# A lab notebook on the Trp132 face of a beta-helix protein

Trp132 is the landmark of this site: a broad aromatic side chain on a strand of the target, with Phe129 and Ile131 close by in sequence and the charged pair Asp134 and Arg135 just beyond. The target is a right-handed parallel beta-helix repeat-containing protein from Pseudomonas, a fold whose chain coils into stacked strands.

Target: MSRHLLFKKRLALTLFSLMLTSLAYSSPRPITELLMHAEGANRWRLPLGEYKGQFTIEQSMQIVCDKGAVFDAEGAGNALFISAPDVRVEGCTLLNWGRDMTAMNAAIFIDPQATGAMIRNNTMNGPGFGIWVDRAHDVSLIDN

The binder is a 76-residue miniprotein. Its strand 4 runs along the target strand, with backbone hydrogen bonds to Gly130, Ile131 and Val133 of the target. Its helix 1 lies alongside, setting binder Phe66 and Trp73 against target Trp132.

Starting binder: MRRLVREMTYKDPDDPDGKEFTVRVEQDEDTNTLYAVDDDDPPSNVPGSGFVEVKMKPTPEQLDAFADVYAKWLIE

In silico complex, binder last:
């Protein structure tokens, strides 16, 4: 096989991957895909920046946002979807989550598995639902 | 203080008895938090209830949609 044919195959695969990445970008992603800075066991700092898309929190962890760390859900879904116990989210700004109320769109959605969630000192700018707690126990909402 | 802000009646379409049930939406004015409760559960921190914080005065559409989602959960 000539080098030109292999090069064309790689270019086609690259373009296909970019298209798949764009489609996948509209879907929720685990928050662990973000480059977060460890500050201890299960404690992570999210630096200044804009984090576009929808993110799931599927393990117990504490997320502390720096000033200017912003989640932008780009007009769809939940900015954060919490599905693990003992999650803490502190100091984050959340924007542009979806308004599909029958799909339970909110800036932060806390499902029934998210026992002991603590959501503290966050800013949610938008006319939709802020924090939606779906049958989770021991949830703390402080200064949001 | 929590106050009733919406009350809606539903039927489970798959229930052969066709029993109606009521979902109530209550609002805590201090925290602007909405709670969905049914006829058989007391309000507040009742297990199996959902609640949602709204940053502005809730619209009638938000109240209806929240009640509808809760009713769907009770049916399923």
């Amino acid at each position: 096989m000539s080098r030109h044919l292999l090069f064309k195959k790689r270019l086609a695969l690259t373009l296909f991957s970019l298209m798949l990445t764009s489609l996948a970008y509209s879907s929720p992603r685990p928050i662990t895909e973000l480059l977060m800075h460890a500050e201890g066991a299960n404690r992570w700092r999210l630096p200044l920046g804009e984090y576009k898309g929808q993110f799931t929190i599927e393990q117990s962890m504490q997320i502390v946002c720096d000033k200017g760390a912003v989640f932008d859900a780009e007009g769809a879904g939940n900015a954060l979807f919490i599905s693990a116990p003992d999650v803490r989210v502190e100091g984050c700004t959340l924007l542009n989550w979806g308004r599909d109320m029958t799909a339970m769109n909110a800036a932060i959605f806390i499902d029934p598995q998210a026992t002991g969630a603590m959501i503290r000192n966050n800013t949610m700018n938008g006319p939709g639902f802020g924090i939606w707690v779906d049958r989770a126990h021991d949830v703390s909402l402080i200064d949001n | 203080m929590r106050r009733l802000v919406r009350e809606m009646t539903y039927k489970d379409p798959d229930d052969p008895d066709g029993k109606e049930f009521t979902v109530r939406v209550e609002q805590d004015e201090d925290t602007n938090t909405l709670y969905a409760v049914d006829d058989d559960d007391p309000p507040s921190n009742v297990p199996g209830s959902g609640f949602v914080e709204v940053k502005m005065k809730p619209t009638p559409e938000q109240l209806d949609a929240f009640a509808d989602v809760y009713a769907k959960w009770l049916i399923e």

The structures and the outcomes are all computed, not measured, so experiments could disagree with them.

## Strand 4 of the binder and the loops beside it

Step 1 combined Ser49Ala/Glu53Arg/Lys55Arg/Phe66Gly on the starting design. Computed binding went down, and the start remained the best design so far. Before the change, binder Glu53 paired through its backbone with target Gly130 and Ile131, Lys55 hydrogen-bonded to the backbone of target Asn144, and Phe66 lay against target Trp132. Ser49 had only a slight contact with target Arg135. The model could not place the variant reliably, so its new contacts are unknown. Losing the aromatic ring of Phe66 beside Trp132 may have hurt, but four mutations came together and none can be singled out.

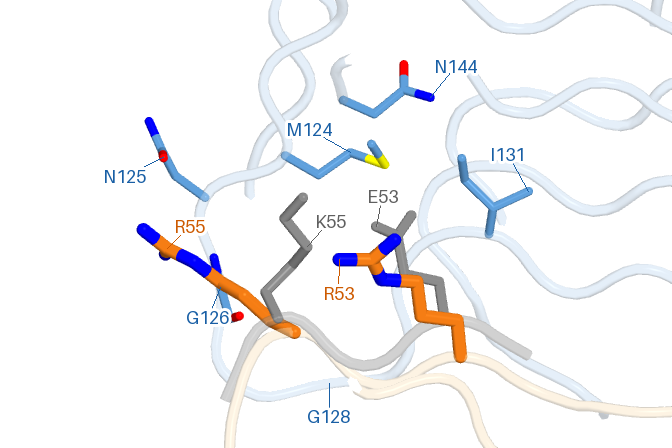
Close-up of Glu53Arg and Lys55Arg, old side chains gray, new ones orange and target residues blue, including Ile131 and Asn144, with the variant laid onto the earlier design's pose. In every panel, a dashed line is a polar contact in that particular model; only those that persist from model to model count as bonds in the text.

Step 2 was Pro47Glu, alone on the starting design. The calculation found it about as good as before, so it was not carried forward. Position 47 sits in the loop before strand 4. Proline there had rested on target His137; glutamate kept only a light touch on His137 and Arg135. Binder Phe51 gained a contact with target Leu141, while Glu61 and Val69 on the helix lost theirs with Met101 and Thr102. These small gains and losses may simply have offset one another.

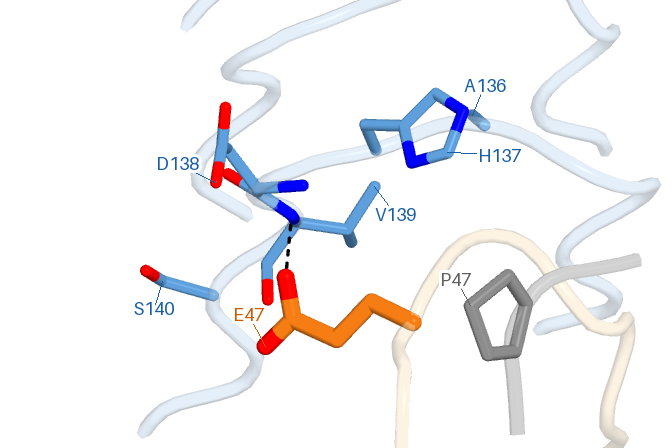
Close-up of Pro47Glu near target His137 and Asp138, with the old binder laid onto the new pose.

Step 3 tested Lys55Ile on the same starting design. It was predicted to bind worse and was dropped. Lys55, in the loop after strand 4, had used its side chain to hydrogen-bond to the backbone of target Asn144. Isoleucine has no polar group with which to replace that bond, a likely reason for the loss, though the variant's own pose was too uncertain to read.

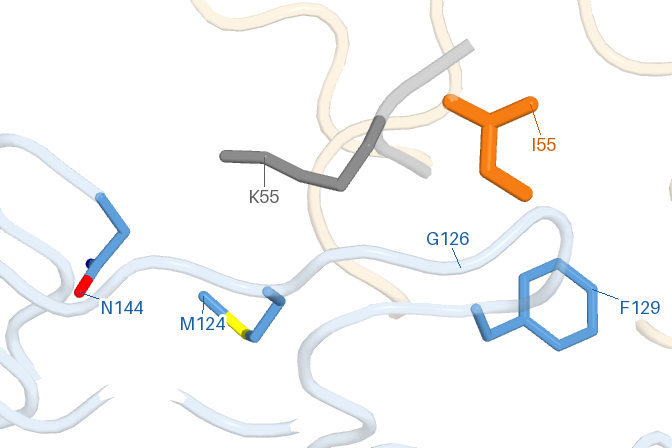
Close-up of Lys55Ile with target Met124, Gly126, Phe129 and Asn144.

Step 4 was Val52Trp, again on the starting design. The calculation disfavored it, and the start stood. Val52, in strand 4, had touched both target Phe129 and target Trp132. Tryptophan is aromatic like its would-be neighbors, but it is far larger than valine, and its bulk may not have fitted between strand and target. No dependable placement came out of the model to confirm this.

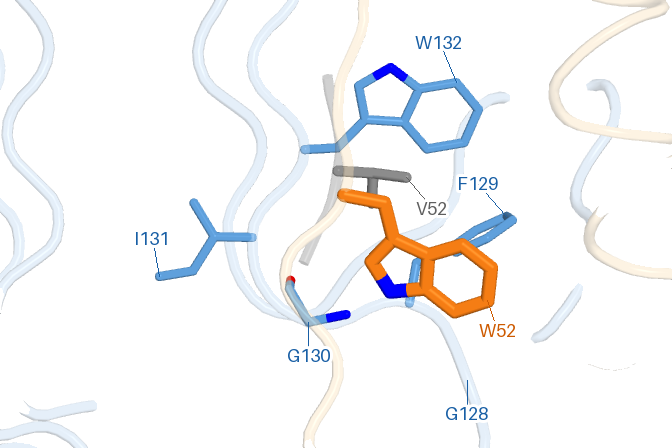
Close-up of Val52Trp near target Phe129 and Trp132, with the variant laid onto the earlier design's pose.

Step 5 joined Met8Lys/Pro47Glu/Gly50Gln/Glu53Val on the starting design. This set was favored by the calculation, and all four mutations were carried forward. Residue 8 had no steady target contact before or after. Glu47 now sat near target Asp138, a like charge and so probably no help in itself. Gln50 replaced a faint glycine contact with side-chain hydrogen bonds to target Trp132 and Asp134. Val53 kept the backbone pairing with Gly130 and Ile131, and its nonpolar side chain plausibly suits Ile131 better than glutamate did. The gain still belongs to the set, not to any one member.

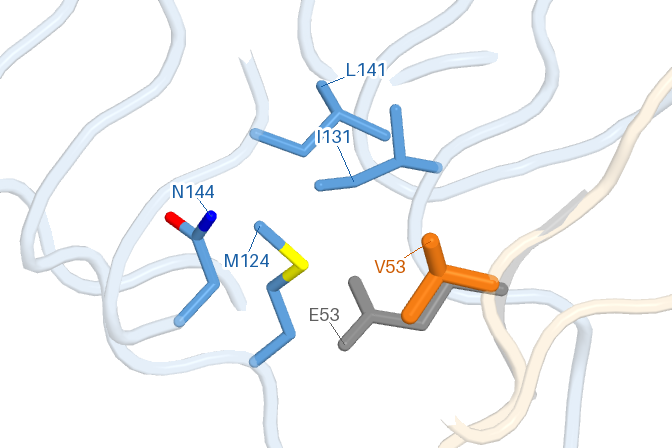
Close-up of Glu53Val with target Met124, Ile131, Leu141 and Asn144.

## Around Phe129, from strand 3 to helix 1

Step 6 placed Leu34Pro on the best design so far. Computed binding fell sharply, and the mutation was discarded. Leu34 lies in strand 3 of the binder and had touched target Phe129. Proline sits poorly in most strands, so damage to the binder's own fold may have mattered more than one lost contact. The model gave no trustworthy pose with which to check.

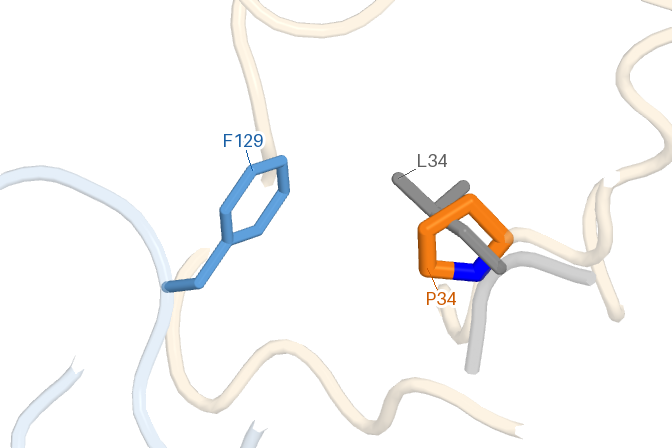
Close-up of Leu34Pro beside target Phe129.

Step 7 combined Glu47Asp/Val52Glu/Val53Ile/Ala65Gly. It was predicted to bind worse, and none of the four was kept. The binder shifted on the target. Asp47 rested on target His137, and Glu52 gave up its contacts with Phe129 and Trp132 for a backbone hydrogen bond with Gly130. Ile53 lost its pairing with Gly130 and Ile131 and moved to Phe129, while Gly65 on the helix had only a trace of Ala65's contact with Met101. Gln50 also lost its contacts with Asp134, and Ser49 its backbone bond with Arg135. A charged side chain at 52, facing aromatic residues, is a plausible culprit, but the set does not isolate it.

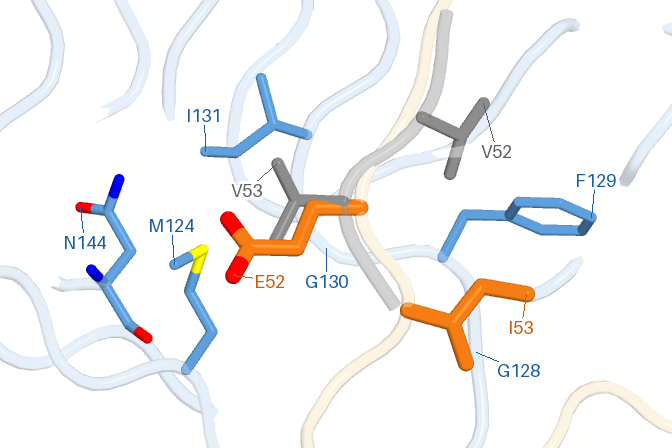
Close-up of Val52Glu and Val53Ile near target Phe129, Gly130 and Ile131, with the old binder laid onto the new pose.

## The strand beside Val133 and the loop beside Asn144

Step 8 was Phe51Ile. The calculation saw no real difference, and Phe51 stayed. On strand 4, both residues shared a backbone hydrogen bond with target Val133. The phenylalanine side chain had also rested on Val133 and Leu141, contacts isoleucine did not keep. Their loss evidently cost little in the prediction, and the contacts do not say why.

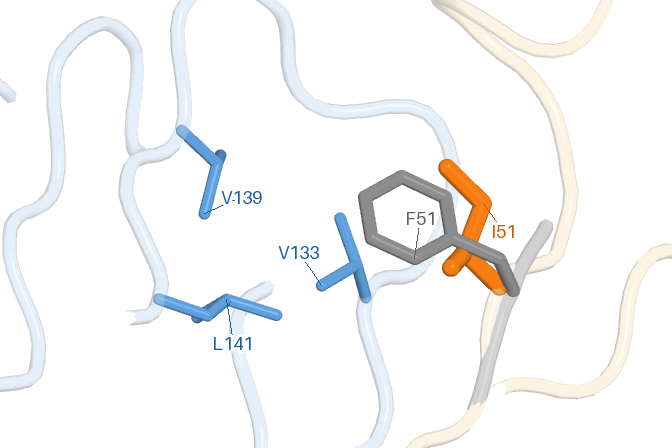
Close-up of Phe51Ile with target Val133, Val139 and Leu141.

Step 9 returned to the loop after strand 4 with Lys55Tyr. Computed binding went down, so lysine was retained. Tyrosine found new partners, with a side-chain hydrogen bond to the backbone of target Pro127 and contacts with Gly128 and Phe129, but the bond to Asn144 was gone. Ser49's backbone bond with Arg135 and Gln50's contacts with Asp134 disappeared as well. The new contacts probably did not make up for those losses.

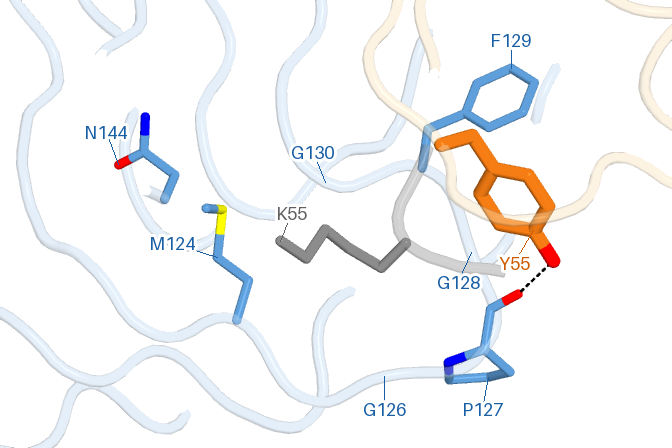
Close-up of Lys55Tyr with target residues including Pro127, Gly128, Phe129 and Asn144.

Step 10 was Phe51Val. It was predicted to bind better, and Val51 joined the best design so far. Valine kept the backbone hydrogen bond with target Val133 but, like isoleucine in step 8, lost the side-chain contacts with Val133 and Leu141. In addition, binder Glu47 gained a side-chain hydrogen bond to the backbone of target Asp138. That bond may have contributed, though contacts alone do not settle why valine did better than isoleucine.

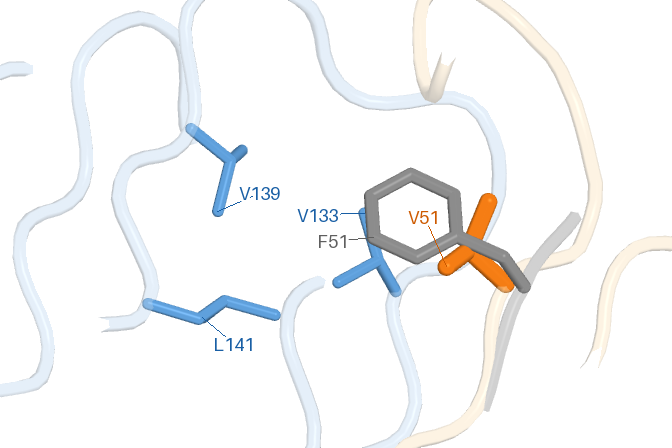
Close-up of Phe51Val with target Val133, Val139 and Leu141.

## The helix end and the center of the interface

Step 11 exchanged one nonpolar residue for another of equal size near the end of helix 1: Ile75Leu. Computed binding was essentially unchanged, and isoleucine stayed. Neither side chain had a steady contact with the target, which fits the flat result.

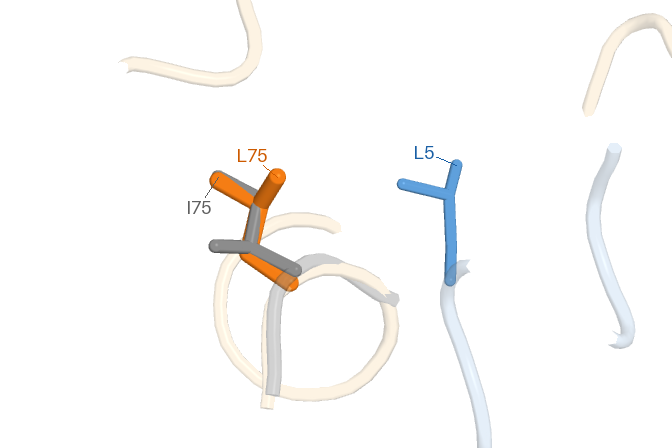
Close-up of Ile75Leu near target Leu5, with the old binder laid onto the new pose.

Step 12 was Val52Ala, in the middle of strand 4. The calculation favored it, and Ala52 was carried forward. Alanine still touched target Phe129 but no longer reached Trp132. Leu34 also lost its contact with Phe129, while Lys55 gained one with target Met124. A small side chain may simply fit this spot more easily, which would agree with the poor result for tryptophan.

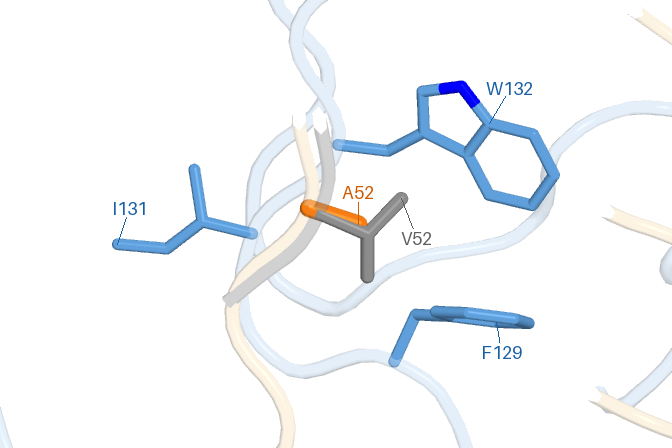
Close-up of Val52Ala with target Phe129, Ile131 and Trp132.

Step 13 was Gln62Met, on the face of helix 1 toward target Met101. It was predicted to bind better and entered the best design so far. Glutamine had touched Met101 and Phe129 and used its side chain to hydrogen-bond to the backbone of Gly128. Methionine gave up that bond but rested on Met101, Gly128 and Phe129. Its nonpolar side chain probably suits these largely nonpolar neighbors better.

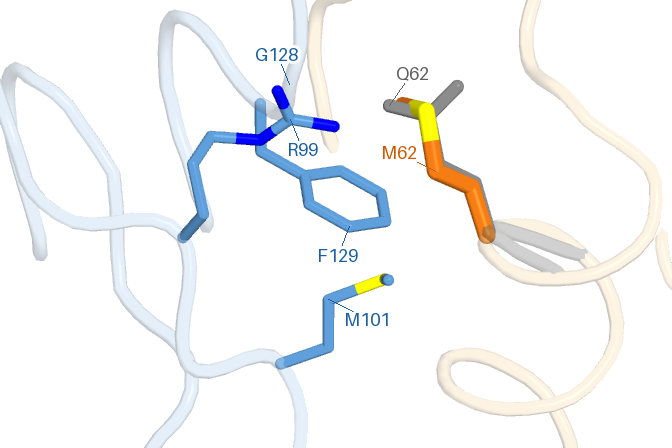
Close-up of Gln62Met with target Arg99, Met101, Gly128 and Phe129.

## From the His137 loop back to Trp132

Step 14 was Glu47Leu. The prediction barely moved, and Glu47 remained. Leucine removed the like charge near target Asp138, but also the side-chain hydrogen bond to that residue's backbone. In exchange it rested on target His137 and bonded to it through its own backbone. Helix residue Glu61 lost its contact with Met101. The exchange was probably close to even.

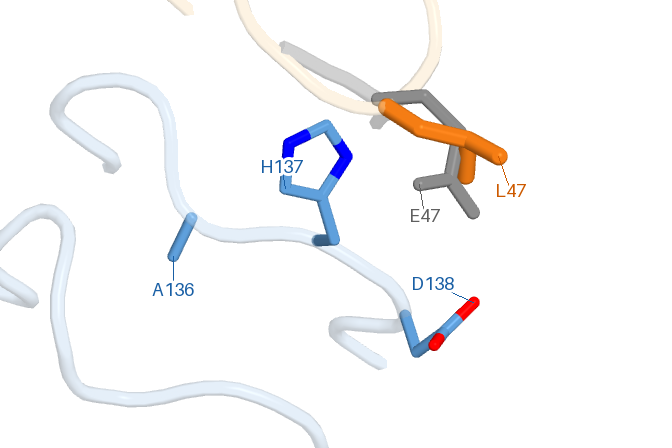
Close-up of Glu47Leu with target Ala136, His137 and Asp138.

Step 15 combined Gln50Tyr/Val51Met/Trp73Glu. Computed binding went up, and all three were carried forward. Tyr50 kept a side-chain hydrogen bond to target Trp132 and laid its ring against it, giving up Gln50's contacts with Asp134. Met51 held the backbone bond with Val133 and reached Val133, Val139 and Leu141 with its side chain. On the helix, Glu73 replaced tryptophan's contact with target Arg135 by a salt bridge, despite the like charge of nearby Asp134. Ser49 also gained a backbone bond with Ala136, and Val69 a contact with Thr102. Opposite charges at 73 and 135 offer one likely source of the gain, but its shares cannot be divided.

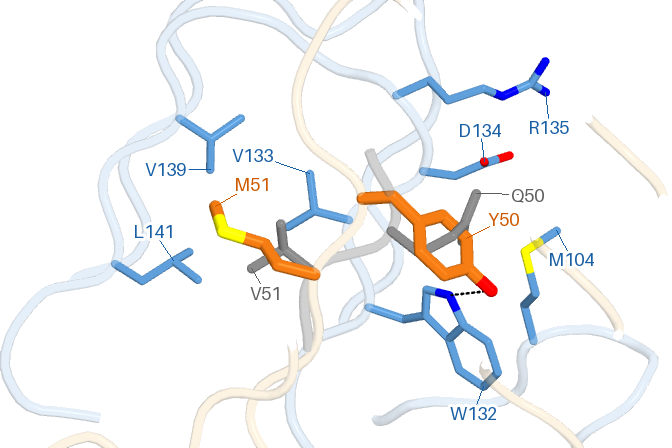
Close-up of Gln50Tyr and Val51Met with target residues including Trp132, Val133, Val139 and Leu141.

Step 16 was Ala52Pro. It was strongly disfavored by the calculation, and alanine was kept. Ala52 had touched target Phe129 and Trp132; Pro52 had no steady contact with the target. The binder shifted, Ser49 lost its backbone bonds with Arg135 and Ala136, and Tyr50 came away from Trp132. Proline's poor fit within a strand is the probable cause.

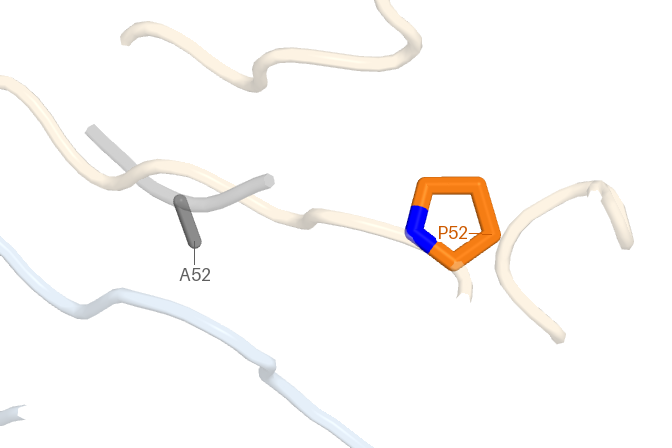
Close-up of Ala52Pro, with the old binder laid onto the new pose and no target residue close enough to be drawn.

Step 17 was Phe66Ala, on helix 1. Computed binding dropped by a large margin, and Phe66 was retained. Its ring had covered target Phe129 and Trp132, whereas alanine had no steady contact with either. Tyr50 and Ala52 also lost their contacts with Trp132, and Lys55 its backbone bond with Gly128. The loss of a large aromatic side chain between two aromatic residues is a likely explanation.

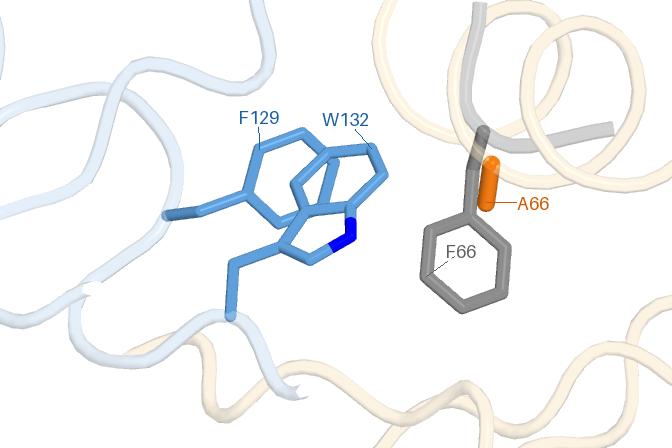
Close-up of Phe66Ala with target Phe129 and Trp132.

The overall best was therefore the design from step 15, predicted to bind far better than the start, with a confidently modelled interface. It carries Met8Lys/Pro47Glu/Gly50Tyr/Phe51Met/Val52Ala/Glu53Val/Gln62Met/Trp73Glu.

Best design: MRRLVREKTYKDPDDPDGKEFTVRVEQDEDTNTLYAVDDDDPPSNVEGSYMAVVKMKPTPEMLDAFADVYAKELIE

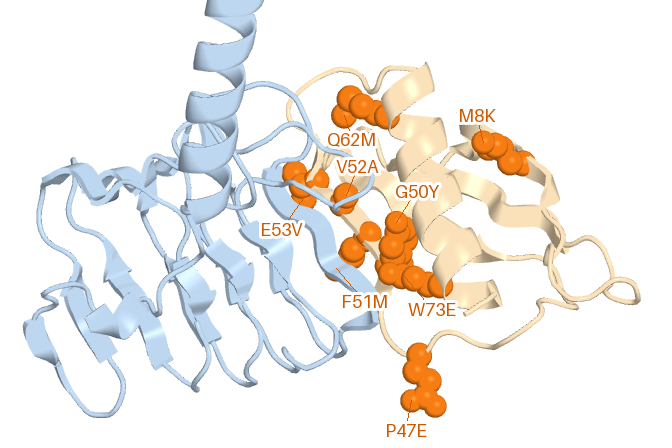
The whole final complex, target pale blue and binder pale orange, with the side chains that differ from the start shown as orange spheres.

## What this target wants from a binder

The predictions favor a large aromatic side chain at binder position 66, covering target Phe129 and Trp132; cutting it back to alanine was very costly. Opposite the same pair, position 52 favored something small: alanine did better than valine, and tryptophan did worse. On the helix, position 62 favored nonpolar methionine beside Met101, Gly128 and Phe129.

At position 55 lysine, bonded to the backbone of Asn144, is the choice to keep. Isoleucine and tyrosine were each predicted to be worse, and arginine was tried only within a losing set. Valine at 53, beside Ile131, also looks sensible, though every change there came in company.

Position 51 tolerated several nonpolar side chains while its backbone stayed bonded to Val133. Valine improved on phenylalanine, and methionine arrived in a favorable group. Tyrosine at 50 against Trp132 and glutamate at 73 against Arg135 came in that same group, so their separate worth is unproven. Position 47 accepted proline, glutamate or leucine with little difference.

The clearest thing to avoid is proline in the strands, at 34 or 52. A charged residue at 52 is also doubtful, though glutamate was tested there only alongside other mutations.